Scientist: The target is a cobalamin-binding protein from Actinomycetes, possibly a single domain of it: MLALSPDLVVANKEENRELDVRRLREAGVPVWVTDIETVDGAFTAMRRLFGEALGWGVPSWLTDAERLWAEPVAPDGRRMAVAIWRDPWMVVGRDTFTGDVLRRLGLVHAFADHRDRYPHVDLADLDTAALDLVLLPDEPYVFTQEDGPEAFTRVPTALCSGRALTWYGPSLLTARQALAAALA

The starting design is a 70-residue minibinder: GERPVLFMQEVRAPGAPPDAPRRRVAVLPPVPDDSDEEPSAEEVPVDDGTAVLEFRYGARPLAPIPVDRR

Where does it sit?

Colleague: Its second strand pairs with the target's strand at Leu8 to Val10, while other segments reach target Trp56, Arg163 and Trp167. These binders have not been made or assayed, so all structures and outcomes are predictions.

Scientist: What does P4V+L6R do in the first strand?

Colleague: Computed binding goes down. Binder Pro4 has no steady partner, but Leu6 rests on target Met1, a nonpolar contact that arginine may suit poorly. The variant's pose is too uncertain to confirm that.

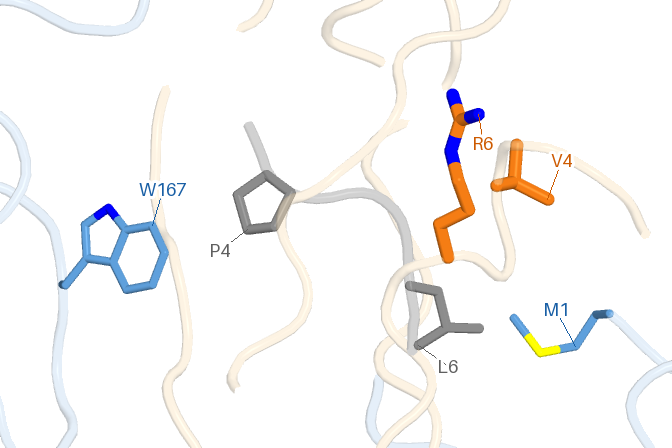
P4V+L6R near target Met1 and Trp167, with old side chains gray, new ones orange and target residues blue. Dashes in these pictures mark polar contacts in a single prediction; the description keeps to bonds found in a majority of the models.

Scientist: And R24M+E54R?

Colleague: The modelled interaction weakens. Binder Arg24 originally hydrogen-bonds to the backbone of target Leu4 and Ser5, and binder Glu54 pairs with target Arg163. Methionine's side chain cannot donate those bonds, and arginine reverses the charge. Either could matter, but no reliable pose emerges.

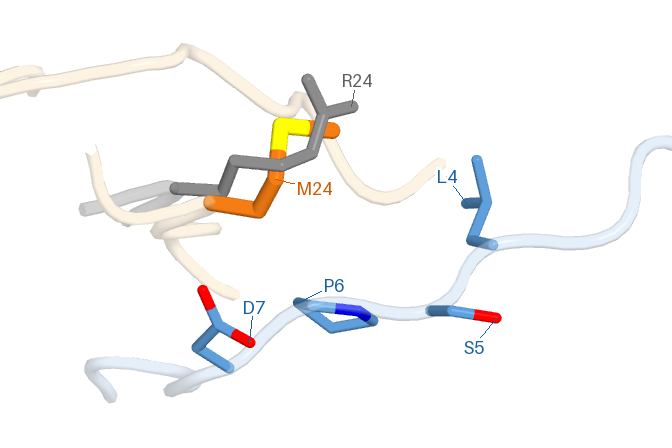
R24M beside target Leu4 through Asp7.

Scientist: What about P30N+F55V?

Colleague: Computed binding falls. Binder Pro30 starts against target Glu15, and Phe55 against target Val10, Leu49 and Tyr168. Valine may be too short for that hydrophobic patch, though the new placement is uncertain.

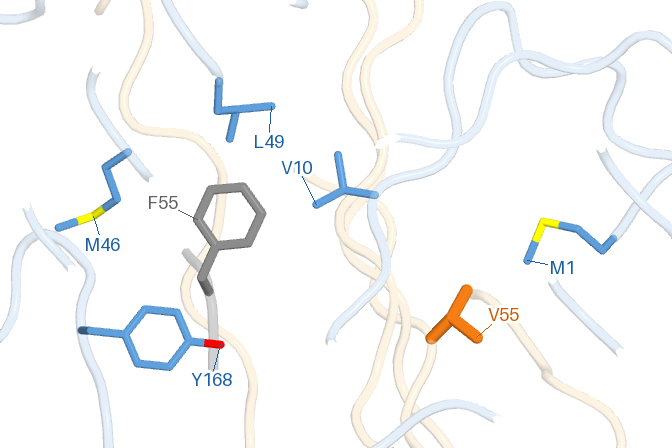
F55V laid onto the earlier pose, near target Val10, Leu49 and Tyr168.

Scientist: How does L28M+L62Y fare?

Colleague: It weakens the modelled interaction. Binder Leu28 nestles among target Val9, Ala11, Asn16 and Leu24, while Leu62 meets target Tyr118. Flexible methionine or bulkier tyrosine might fit less well, but there is no dependable pose to check.

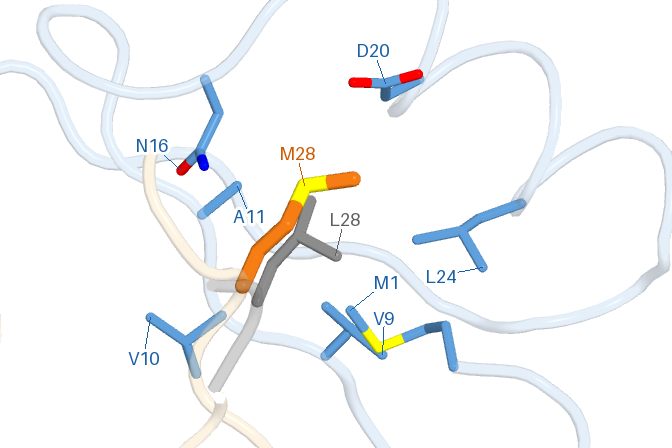
L28M among target Val9, Ala11, Asn16 and Leu24.

Scientist: And R24K+V27P, both in the second strand?

Colleague: Computed binding drops sharply, leaving the pose unresolved. Binder Val27 only grazes the target, but its neighbours make the strand-pairing hydrogen bonds. Proline could distort that stretch, and lysine may not reproduce Arg24's bonding.

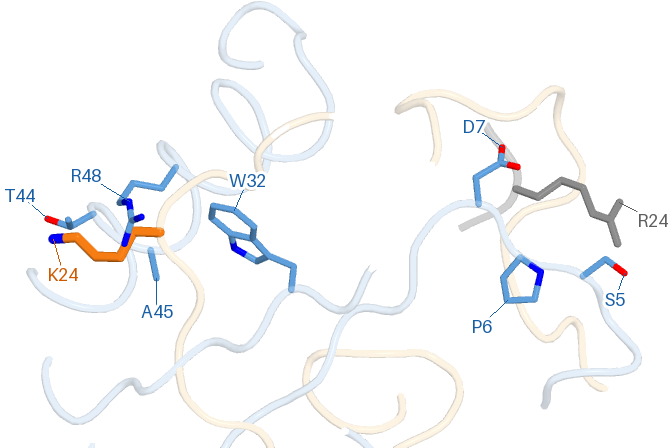
R24K laid onto the earlier pose, near target Ser5, Pro6 and Asp7.

Scientist: What happens with R23A+R56V?

Colleague: The modelled interaction gets weaker, so the start remains the best design so far. Alanine cannot keep binder Arg23's salt bridge to target Asp7, and valine has less reach than Arg56 toward target Trp167. Both explanations are tentative without a trustworthy pose.

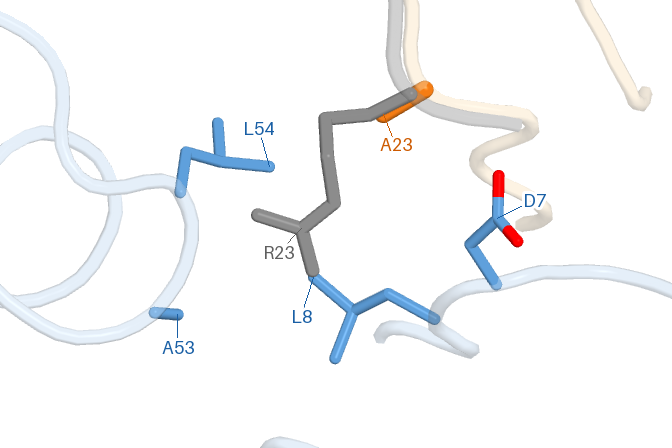
R23A near target Asp7 and Leu54.

Scientist: What does D19G+P30D give?

Colleague: Computed binding goes up, and both substitutions carry forward. Binder loop position 19 has no steady contact either way. Position 30 moves from target Glu15 to Glu14, a like-charge pairing that hardly explains the gain. The pose also shifts, which may help: binder Leu6 trades target Met1 for Val9, and binder Pro4 reaches target Asp20 and Leu24.

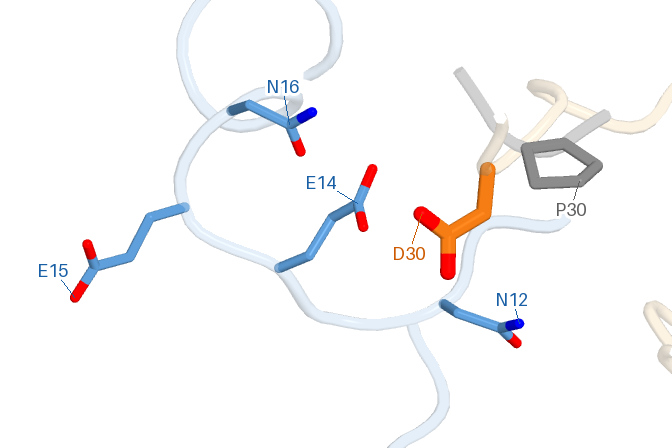
P30D beside target Glu14 and Glu15.

Scientist: From there, what about M8E+P29V?

Colleague: The modelled interaction becomes much stronger, making this the best design so far. Binder Glu8 lies against target Pro6 as methionine does, and position 29 merely brushes target Asn16 instead of Arg17. Binder Leu28 gains contact with target Leu24, but the contacts do not account for so large a change.

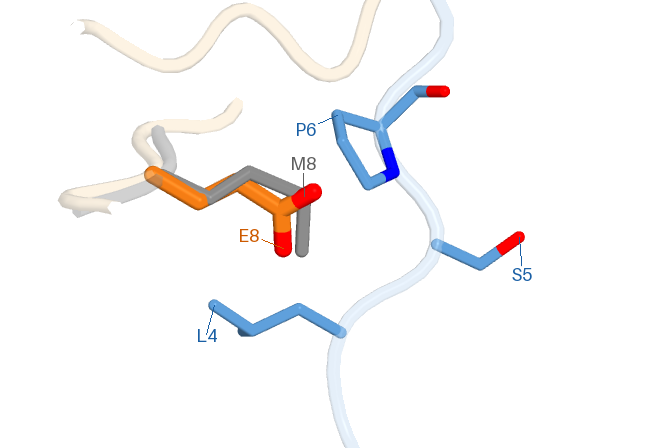
M8E near target Leu4, Ser5 and Pro6.

Scientist: And R23K+P66L?

Colleague: Computed binding declines. Binder Lys23 keeps the charge but loses arginine's salt bridge to target Asp7 and hydrogen bond to the Leu54 backbone. That may outweigh binder Leu66 adding target Pro59 to its contacts with Phe50 and Trp56.

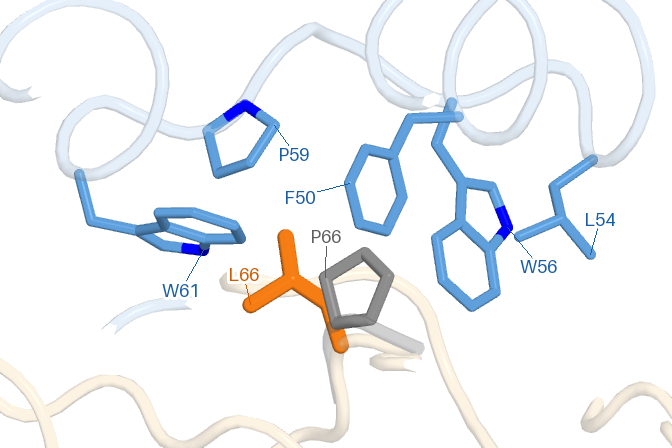
P66L near target Phe50, Trp56 and Pro59.

Scientist: How does the step R24F+A59L turn out?

Colleague: The modelled interaction is far weaker. Binder Phe24 keeps the backbone pairing but loses the hydrogen bond to target Ser5 and the packing against Pro6. In a binder loop, Leu59 retains target Pro140 but loses Glu139. Either substitution could be responsible.

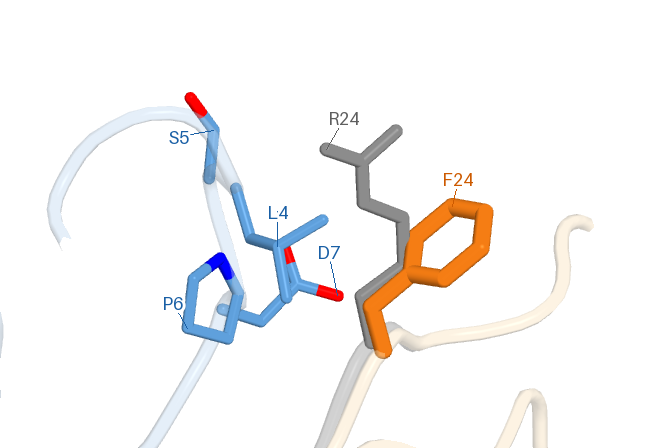
R24F beside target Leu4 through Asp7.

Scientist: What about V46L+E54K?

Colleague: Computed binding goes down. Binder Lys54 finds target Glu139, but now faces target Arg163 with a like charge, which is probably costly. In the binder's third strand, Leu46 keeps target Pro170 and loses Trp61.

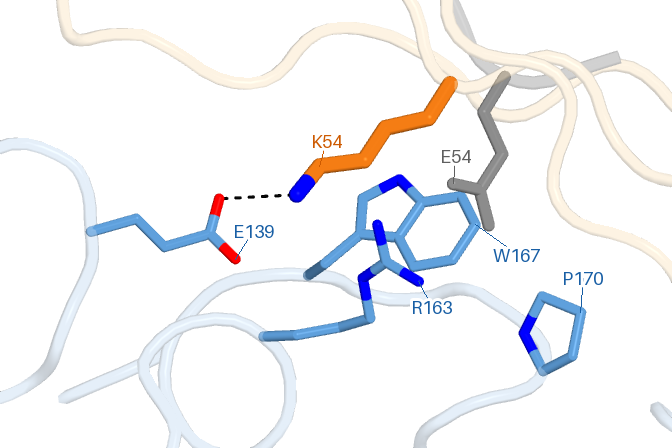
E54K near target Glu139, Arg163 and Trp167.

Scientist: And V29A+P61A?

Colleague: There is a large fall in computed binding. Binder position 29 still skims target Asn16, and 61 still meets target Trp167, so the contacts leave this unexplained. Losing valine's strand preference or proline's rigidity might contribute.

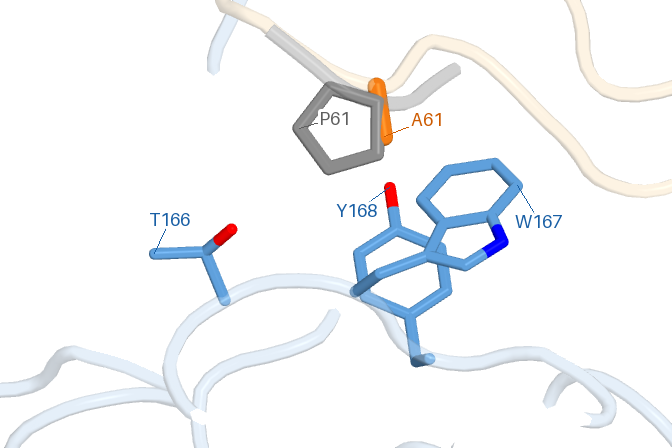
P61A near target Thr166, Trp167 and Tyr168.

Scientist: What does A13P+S40T do?

Colleague: It strengthens the modelled interaction, and both substitutions are kept. Binder Pro13 lies on target Trp56 as alanine does, perhaps stiffening its loop, while position 40 still has no steady partner. Elsewhere, binder Pro64 gains target Phe50, and Arg23 loses its bond to target Leu54. Neither substitution can take sole credit.

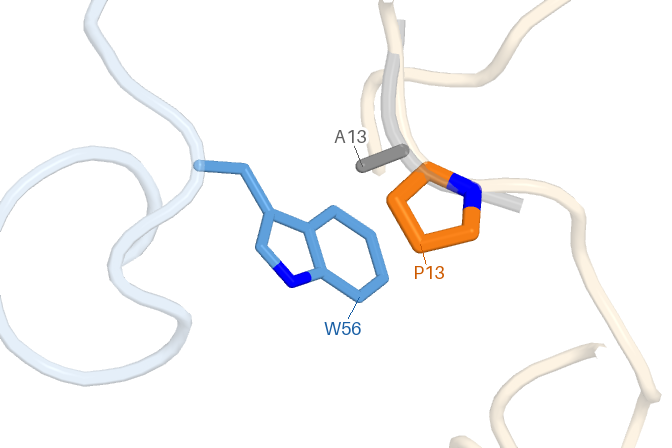
A13P beside target Trp56.

Scientist: How about T50S+A59R?

Colleague: Computed binding decreases. Binder position 50 stays marginal to target Trp61. Arg59 keeps target Pro140 but loses Glu139 despite their opposite charges, suggesting that fit matters more than charge here.

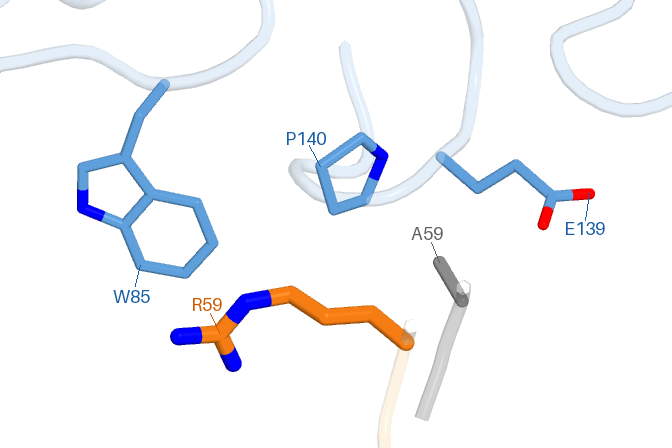
A59R near target Trp85, Glu139 and Pro140.

Scientist: And E8F+A59N?

Colleague: The modelled interaction weakens greatly. Both add contacts: binder Phe8 reaches target Leu4 as well as Pro6, and binder Asn59 hydrogen-bonds to the backbone of target Pro140. However, binder Arg24 loses its backbone bond to target Leu8, so strand pairing may suffer.

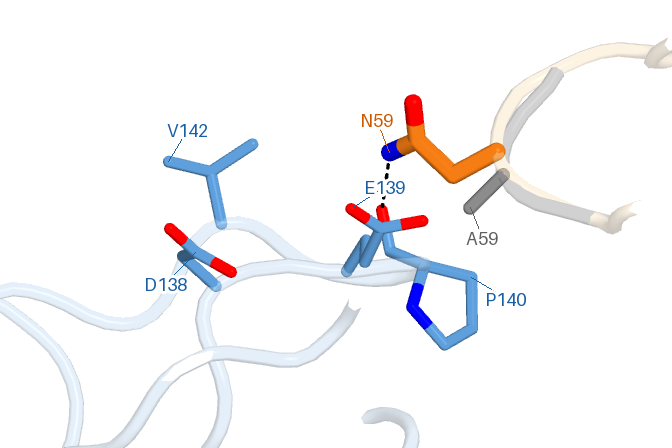
A59N near target Glu139 and Pro140.

Scientist: What comes of L6M+R23Q?

Colleague: Computed binding falls steeply. Binder Met6 leaves leucine's partners, target Val9 and Leu24, for Met1, Leu4 and Pro6. The binder's neutral Gln23 keeps target Trp56 but loses the Asp7 salt bridge. Both losses plausibly count.

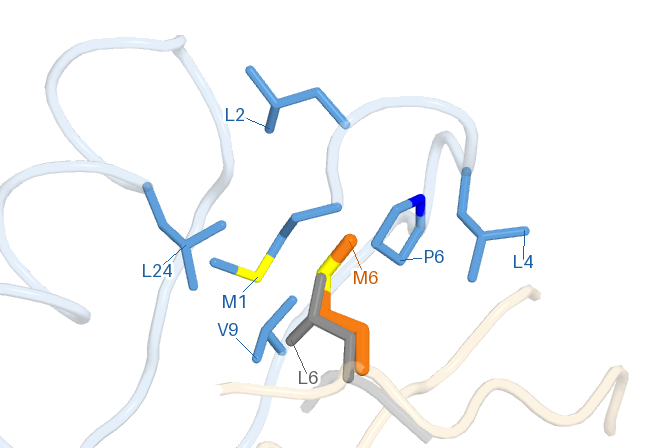
L6M among target Met1, Leu4, Pro6, Val9 and Leu24.

Scientist: And P64I+D68N?

Colleague: Computed binding is essentially unchanged, and the pair is not kept. Binder Ile64 holds target Tyr168 but loses Met46 and Phe50, while binder loop position 68 remains unengaged. The bond from binder Arg24 to target Leu8 disappears here too, so its loss alone seems tolerable.

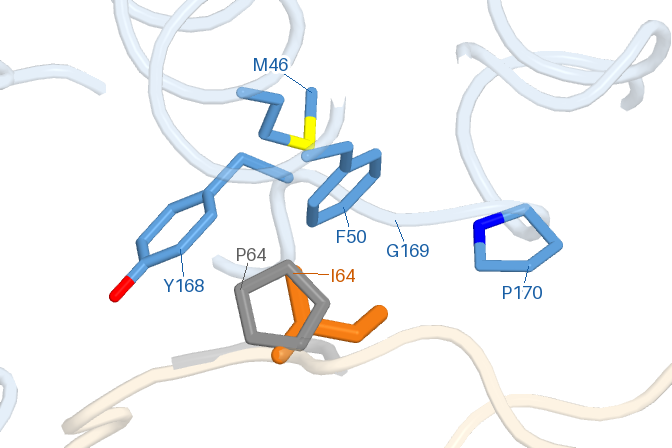
P64I near target Met46, Phe50 and Tyr168.

Scientist: What about E54Y+P66L?

Colleague: The modelled interaction gets much weaker. Binder Tyr54 adds target Gly169, Pro170 and a hydrogen bond to the Ser171 backbone, but forfeits the Arg163 salt bridge. Binder Leu66 exchanges target Phe50 for Trp56 and Pro59, and binder Pro64 and Ile65 lose packing too. The additions apparently fail to compensate.

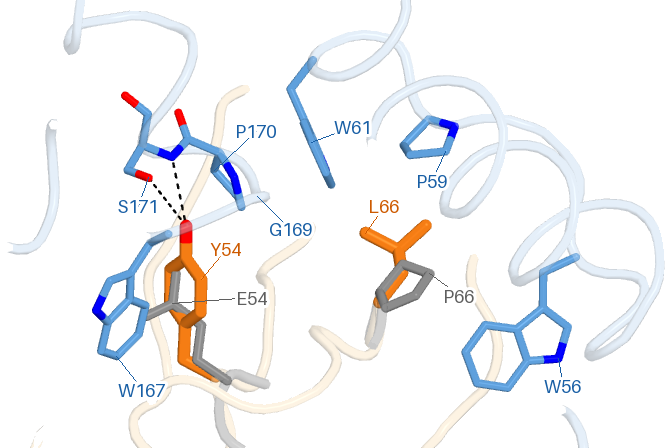
E54Y+P66L near target Trp56, Pro59, Trp167, Pro170 and Ser171.

Scientist: Which design is best overall?

Colleague: The one carrying M8E+A13P+D19G+P29V+P30D+S40T, whose computed binding is far above the start's: GERPVLFEQEVRPPGAPPGAPRRRVAVLVDVPDDSDEEPTAEEVPVDDGTAVLEFRYGARPLAPIPVDRR

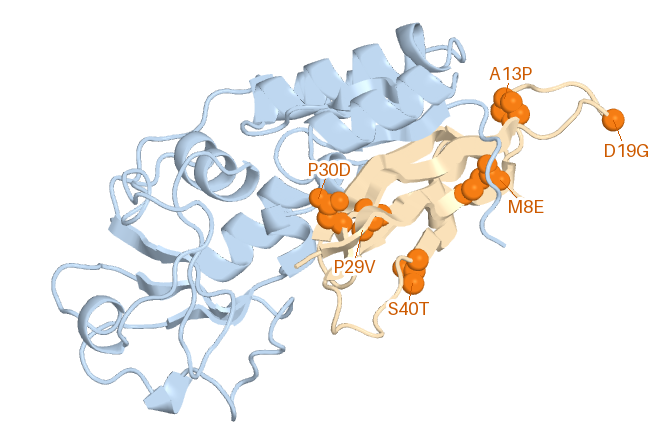
The final complex, with the target pale blue, the binder pale orange and changed side chains as orange spheres.

Scientist: So what does this target want from a binder?

Colleague: The predictions favor a regular strand at binder positions 24 to 28, paired with target Asp7, Leu8 and Val10. They favor arginine at 24 and at 23, which bridges to target Asp7, and leucines at 6 and 28 against target Leu24. They also favor an acidic residue at 54 facing target Arg163, a small one at 59 beside target Pro140, and prolines at 13, 61 and 66 against target Trp56, Trp167 and Phe50, respectively.

Because the substitutions come in pairs, each preference is an inference. Taken together, the predictions argue against breaking either salt bridge, enlarging binder Ala59, putting proline inside the paired strand, or choosing a side chain just because it adds contacts.